Student: The target is a DUF2237 domain-containing protein: MHSNVRLITLFIFFVAVTSVKQSDEHHDDIDMSGKAFNVFGRPLTKCGSNPVTGFYRDGFCNTGPNDFGTHTVAAVVSDAFLQFSKKRGNDLTAPHPSFPGLKDGDRWCLCVSRWKEAYDARKEEGEAVVPRLDLEATHQKTLETVDLDILKKYQL

The starting minibinder is: QTFAEDLKDPEARRLLAELAKADREGKSDDTLLEIIAKMAKKFQGAYRLVRKAMGGKTKEFDKYFFI

This is the structural model for those sequences.
Amino acid sequence: MHSNVRLITLFIFFVAVTSVKQSDEHHDDIDMSGKAFNVFGRPLTKCGSNPVTGFYRDGFCNTGPNDFGTHTVAAVVSDAFLQFSKKRGNDLTAPHPSFPGLKDGDRWCLCVSRWKEAYDARKEEGEAVVPRLDLEATHQKTLETVDLDILKKYQL
Amino acid sequence: QTFAEDLKDPEARRLLAELAKADREGKSDDTLLEIIAKMAKKFQGAYRLVRKAMGGKTKEFDKYFFI
Repeated sequence: MHSNVRLITLFIFFVAVTSVKQSDEHHDDIDMSGKAFNVFGRPLTKCGSNPVTGFYRDGFCNTGPNDFGTHTVAAVVSDAFLQFSKKRGNDLTAPHPSFPGLKDGDRWCLCVSRWKEAYDARKEEGEAVVPRLDLEATHQKTLETVDLDILKKYQL
Repeated sequence: QTFAEDLKDPEARRLLAELAKADREGKSDDTLLEIIAKMAKKFQGAYRLVRKAMGGKTKEFDKYFFI
């Protein structure tokens, strides 16, 4: 019996096979090692690899067209943040097969909106709920949502 | 961007080969979904293909895509 996942996998293979037969060899000179910049306009640095973070699971808080959560904020999570965010529907403590769950002190590329949610709640919940930030590893797209002056208050 | 165009990128081909290998080896649905999500995160054609193929049954995929 095939699960939905197995059927989807077979469909992907079917489309791939038919696509290969239709396409000519395209250029191997396309090297899209895209440049990413942090909130200072400098090259983005790695956030962390233990656990491996980033939307693409490459350790960088990089982003792209499919990153609807904008996982650009390189944060050191605290237990206070993890419990606060869990109560708001963002449970980063529960392990999944490809996600070990976070604990106090772990580095993670957070959704900008989840960092801002904690920041906005700081008067009610205390400053400890707001994660400290590695701004060298925080992608410049974060500035579309949060001003640099605010981010700097939480810089490591 | 189509899946055919995605497959011009060596990383898309590598992920497709990884998926094929995992399927041949009888790996779990979770393992397959993780690879499918990696493809969908990086490639617009793969993203559209996967969403189309899943219809409204995206709950298990979303676990891997949105984290």

All structures and binding outcomes here come from computational predictions, not measurements.

Round 1 is L32I+L49I+F66T. Binder L32 touches target V5 and R6, L49 touches target F11, I12 and V15, and F66 touches target F68. What happens?

Tutor: Predicted affinity decreases sharply, and no reliable bound arrangement emerges. All three replacements branch near the backbone, which may suit these helices poorly, but their effects cannot be separated.

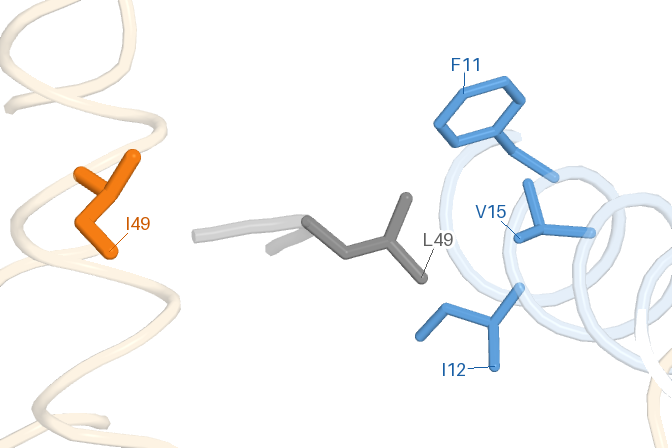
L49I overlaid on the earlier pose by target F11, I12 and V15, with the old side chain gray, the new orange and target residues blue. The close-ups each come from a single predicted structure, whose polar contacts are dashed; the text follows the consensus of the predictions, so the two can differ.

Student: Round 2 tries Q44T on the starting design, replacing a helix 4 glutamine that hydrogen-bonds to target N66.

Tutor: The modelled interaction gets much weaker, leaving the binder's placement uncertain. In this background, the shorter threonine may sacrifice a needed bond.

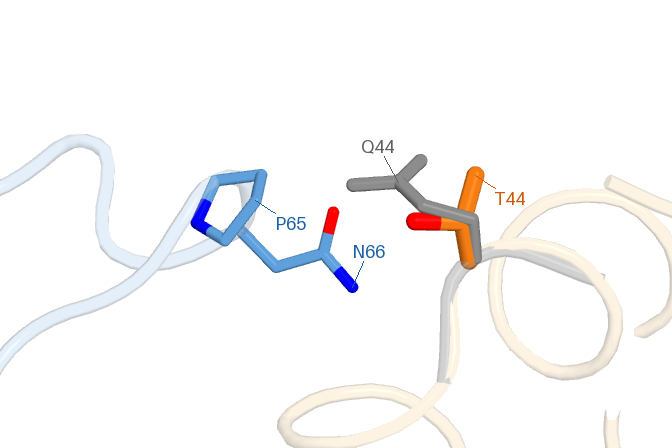
Q44T overlaid on the earlier pose, beside target P65 and N66.

Student: Round 3 is D9N+D23E+E34D. The binder's loop residue D9 has no steady partner, D23 forms a salt bridge with target R6 and touches T9 and F13, and E34 meets target S98.

Tutor: Computed binding goes up, making this the working design. Binder N9 and D34 hydrogen-bond to target D29 and S98 respectively, and E23 keeps its predecessor's contacts, though binder D29 loses its salt bridge to target R6. The added bonds may together outweigh that loss.

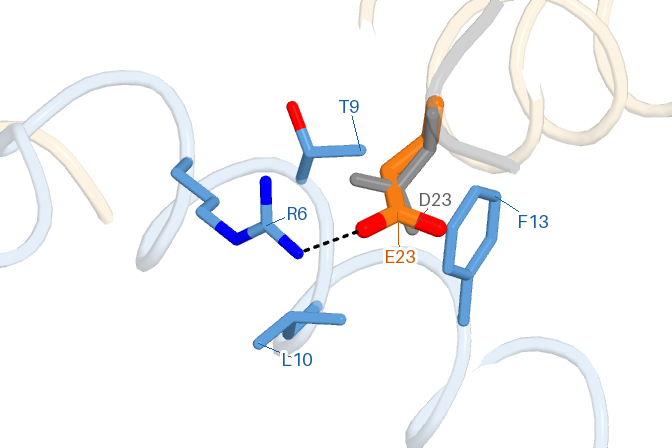
D23E among target R6, T9, L10 and F13.

Student: Round 4 applies Q44T to this new working design, where Q44 still bonds to target N66.

Tutor: Predicted affinity again decreases steeply, with no dependable pose. The glutamine's reach apparently still matters here.

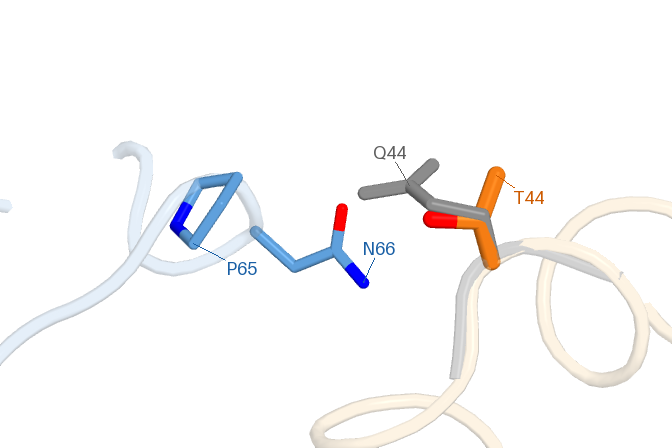
Q44T superimposed on the earlier pose, near target P65 and N66.

Student: Round 5 puts L32I+D34L+K42L in helix 3. The old residues respectively touch target V5, hydrogen-bond to target S98 and lie against target Y56.

Tutor: The modelled interface deteriorates badly, and the binder cannot be placed confidently. Leucine's side chain cannot hydrogen-bond to target S98, which is one possible cause.

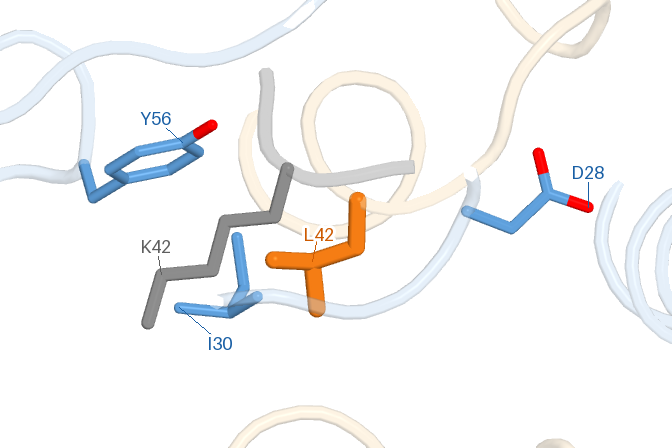
K42L near target D28, I30 and Y56.

Student: What about round 6, F65M? This helix 5 ring rests against target F55, N66 and F68.

Tutor: The modelled interaction gets stronger, so the substitution is kept. M65 only grazes target F55, N66 and H71, but other contacts appear: binder D34 meets target P97, K38 hydrogen-bonds to target S98, and F66 reaches target G69. Flexible methionine may let its neighbours settle closer.

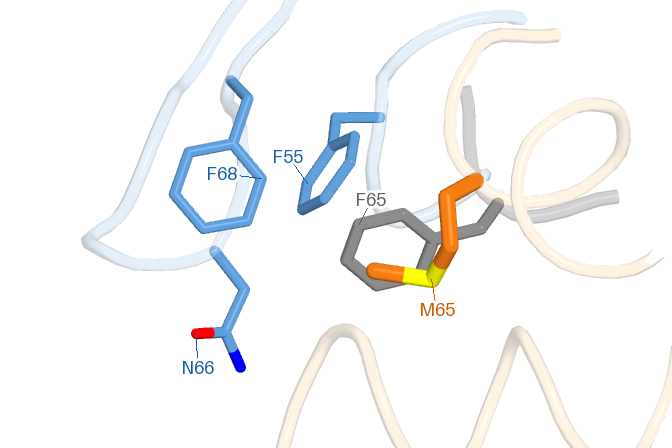
F65M beside target F55, N66 and F68.

Student: Round 7 is A4S+L7H+L49Y+F66M. Binder A4 brushes target S19 and Q22, L7 touches target A16, and L49 spans target F11, I12 and V15. F66 meets target F68 and G69, with a backbone hydrogen bond to H71.

Tutor: Computed binding goes far down. S4 rests on target S19 and M66 preserves the old contacts, but H7 has no steady partner, Y49 retains only target V15, and binder L16 loses target F13. Poorer hydrophobic coverage of the target helix is a likely cause.

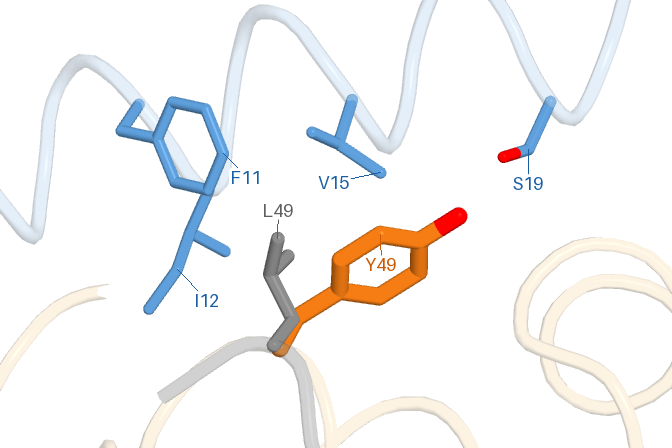
L49Y facing target F11, I12, V15 and S19.

Student: Round 8 brings F3V+A4T+L19Y+Y47F. Binder F3 covers target I12, V15 and A16, while A4 brushes target S19 and Q22. L19 meets target T9, I12 and F13, and Y47 meets target N66 and F68.

Tutor: There is a large decrease in predicted affinity, without a trustworthy pose. Shrinking position 3 while enlarging 19 could spoil the fit around target I12.

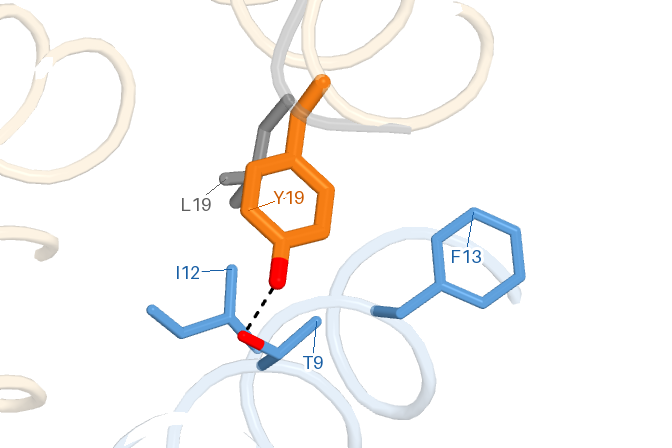
L19Y beside target T9, I12 and F13.

Student: Round 9 is A20R+K42R+Q44T+F66E. Binder A20 touches target F13, K42 touches target Y56, and Q44 bonds to target N66. F66 still contacts target F68, G69 and H71.

Tutor: The modelled interface improves, and all four join the working design. The arginines keep their aromatic partners, T44 only skims target N66, and E66 retains just the backbone bond to target H71. These contacts don't explain the gain. Q44T's cost seems to depend on context, perhaps offset by F65M or the accompanying substitutions.

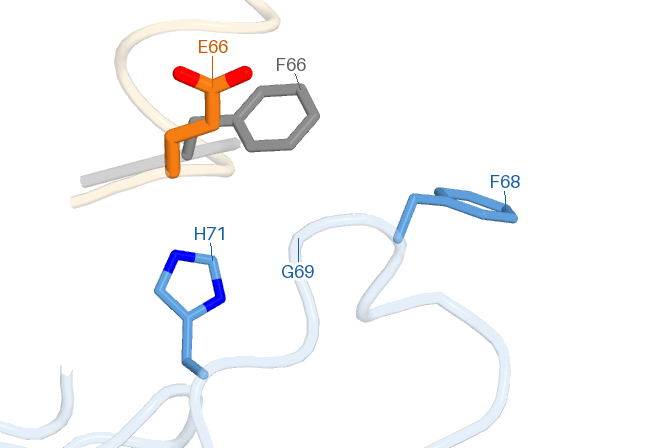
F66E near target F68, G69 and H71.

Student: Round 10 tries K8Q+L33E+T44D. Binder K8 lightly contacts target Q22, E25 and H27, L33 sits against target V5, and T44 skims target N66.

Tutor: The modelled interaction gets far weaker. Q8 meets target H27 and D44 hydrogen-bonds to target N66, which binder Y47 no longer touches. E33 stays against target V5, where a charge on nonpolar surface may be costly.

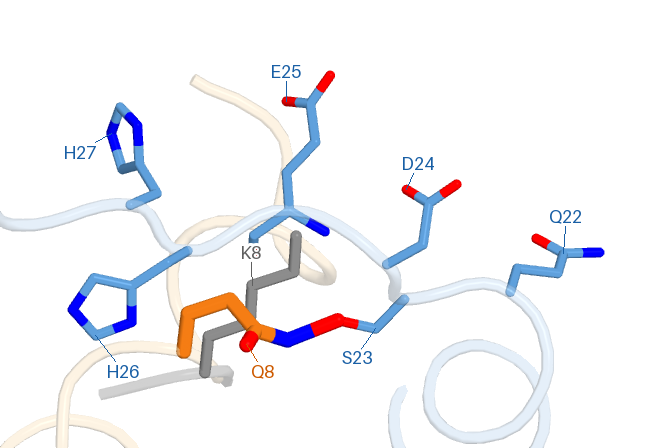
K8Q alongside target residues Q22 through H27.

Student: Round 11 changes that neighbour of target V5 alone, with L33F.

Tutor: Computed binding goes down. F33 touches target H2 and V5, binder D30 bonds to target H2, and Y64 meets target S98. However, binder D29, L32 and D34 lose their respective contacts with target S3, V5 and P97. The bulkier ring probably shifts helix 3.

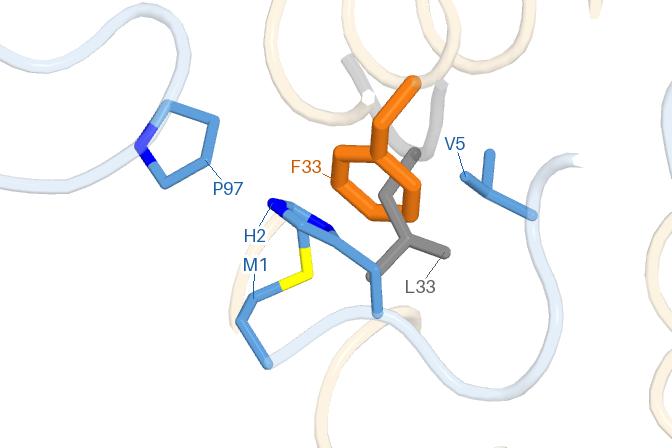
L33F among target M1, H2, V5 and P97.

Student: Round 12 is F3L+P10A+R20E+Y47F. Binder F3 covers target I12, V15 and A16, P10 grazes target H27, R20 touches target F13, and Y47 meets target N66 and F68.

Tutor: Predicted affinity decreases. E20 and F47 keep the same partners and A10 grazes target D24, but L3 misses target I12. That lost hydrophobic contact may contribute.

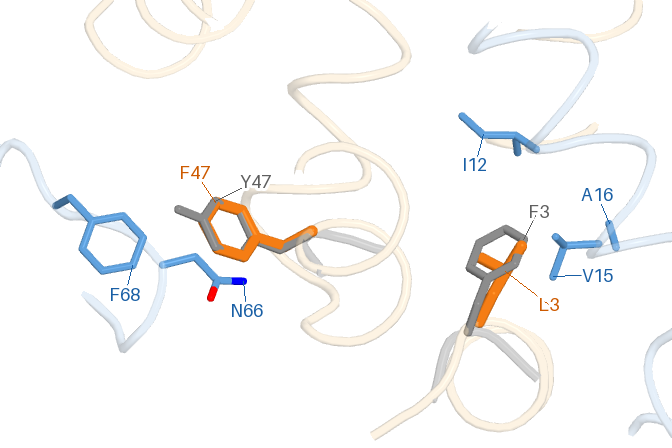
F3L+Y47F with target I12, V15, A16, N66 and F68.

Student: Round 13 combines R13Y+E23H+D29N+R42E. Binder R13 brushes target S23 and D24, E23 meets target T9 and F13, and R42 meets target Y56. Binder D29 bonds to target S3, touches V5 and again forms a salt bridge with R6.

Tutor: The modelled interface deteriorates severely, leaving no convincing pose. Removing two negative charges near target R6 is a plausible factor, though nothing isolates it.

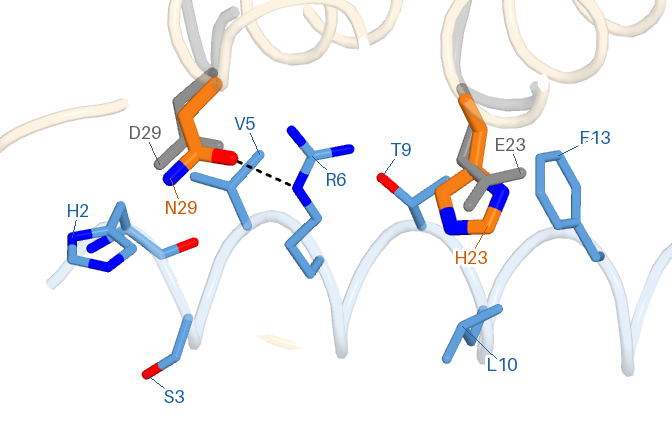
D29N+E23H near target S3, V5, R6, T9 and F13.

Student: Round 14 is I36V, at a helix 3 position touching target I12. How does it fare?

Tutor: Computed binding goes down sharply. Valine still touches target I12, so the contacts alone don't explain it. Losing one carbon may loosen the packing there or within the binder.

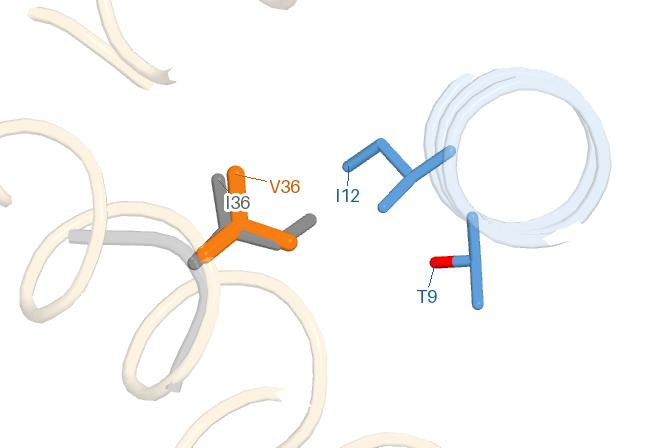
I36V beside target T9 and I12.

Student: And round 15, L32F? The leucine lies against target V5 and R6.

Tutor: The modelled interaction gets weaker. F32 keeps both partners, but binder E23 loses target T9, and binder D29 loses its bond to target S3 while gaining contact with H2. This site seems sensitive to side-chain shape.

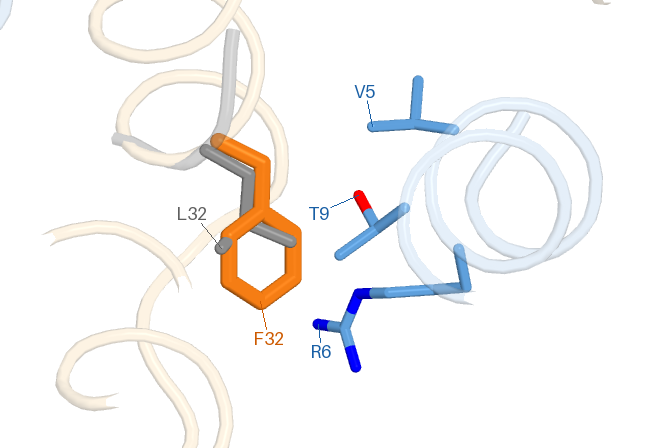
L32F beside target V5, R6 and T9.

Student: Round 16 is A4Y+D30S+L32M+A40I. Binder A4 touches target S19, D30 touches target P97, L32 meets target V5 and R6, and A40's backbone bonds to target N66.

Tutor: Predicted affinity decreases greatly. Y4 and I40 keep those contacts, but S30 only brushes target P97 and M32 loses target R6. Binder V50 gains target I8 and I12, while binder D34, K38 and A53 lose target P97, S98 and I8 respectively. Added bulk may have shifted the helices.

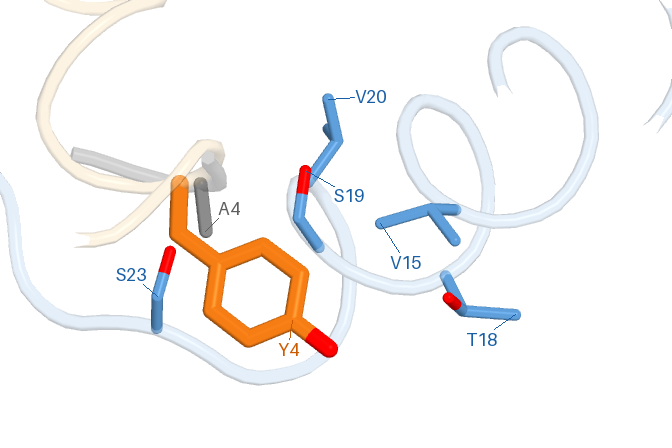
A4Y near target V15, T18, S19, V20 and S23.

Student: Round 17 tries A4F+R42A+Y64P, at positions touching target S19, Y56 and H96 respectively.

Tutor: The modelled interaction becomes much weaker, with no reliable placement. Proline may disrupt helix 5, although either other substitution could also matter.

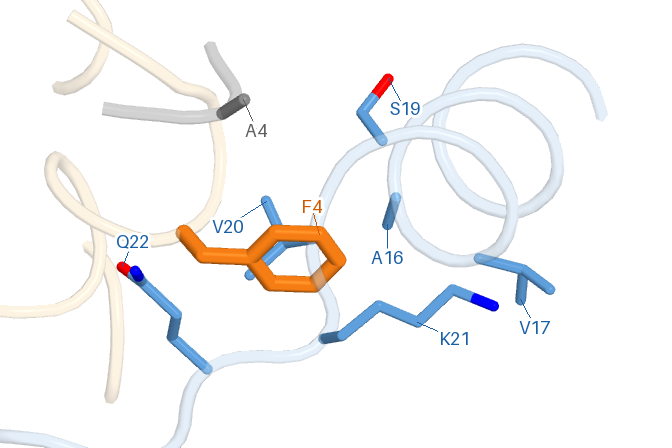
A4F overlaid on the earlier pose, near target A16, S19, V20 and Q22.

Student: Round 18 is L33F+K41I+K63L+M65S. Binder L33 touches target V5, and K41 touches target F55 and bonds to its backbone, near the likewise positive R57. K63 meets target H96, and M65 grazes target F55, N66 and H71.

Tutor: Computed binding goes down steeply, and the pose is uncertain. L33F is already unfavorable alone, and losing lysine's hydrogen bond may outweigh any relief from repulsion.

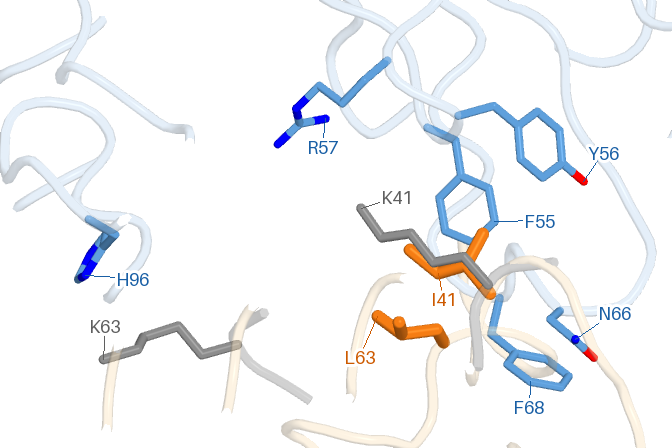
K41I+K63L overlaid on the earlier pose, near target F55, Y56, R57 and H96.

Student: Which design is best overall?

Tutor: The working design from round 9, carrying D9N+A20R+D23E+E34D+K42R+Q44T+F65M+F66E. Its interface is confidently modelled, and its predicted affinity is far above the start's: QTFAEDLKNPEARRLLAELRKAEREGKSDDTLLDIIAKMAKRFTGAYRLVRKAMGGKTKEFDKYMEI

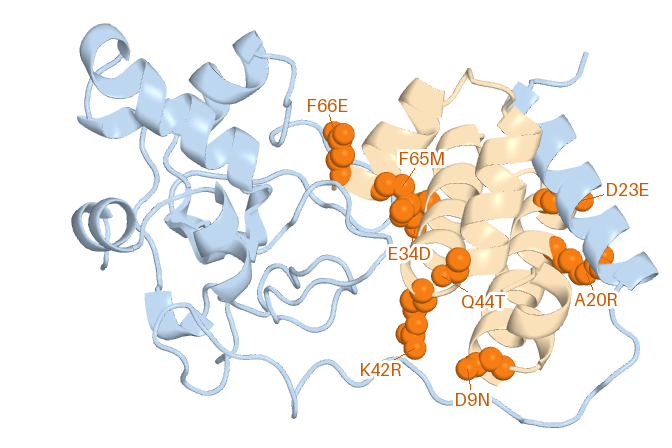
The final complex, with the target pale blue, the binder pale orange and side chains that differ from the start as orange spheres.

Student: What does this target want from a binder?

Tutor: The predictions favor closely fitted hydrophobic side chains along the target helix from V5 to A16: phenylalanine at binder position 3, isoleucine at 36, and leucines at 7, 16, 19, 32, 33 and 49. Single substitutions support 32, 33 and 36 most directly.

Around that core, they favor polar partners: binder D29 for target S3 and R6, D34 and K38 for target S98, and K41 for the backbone of target F55. Binder R42 and the aromatic Y47 lie against target Y56 and F68 respectively, and methionine is preferred to phenylalanine at binder position 65.

They argue against phenylalanine at binder positions 32 or 33, against shortening I36, and against giving up the Q44 hydrogen bond without other changes.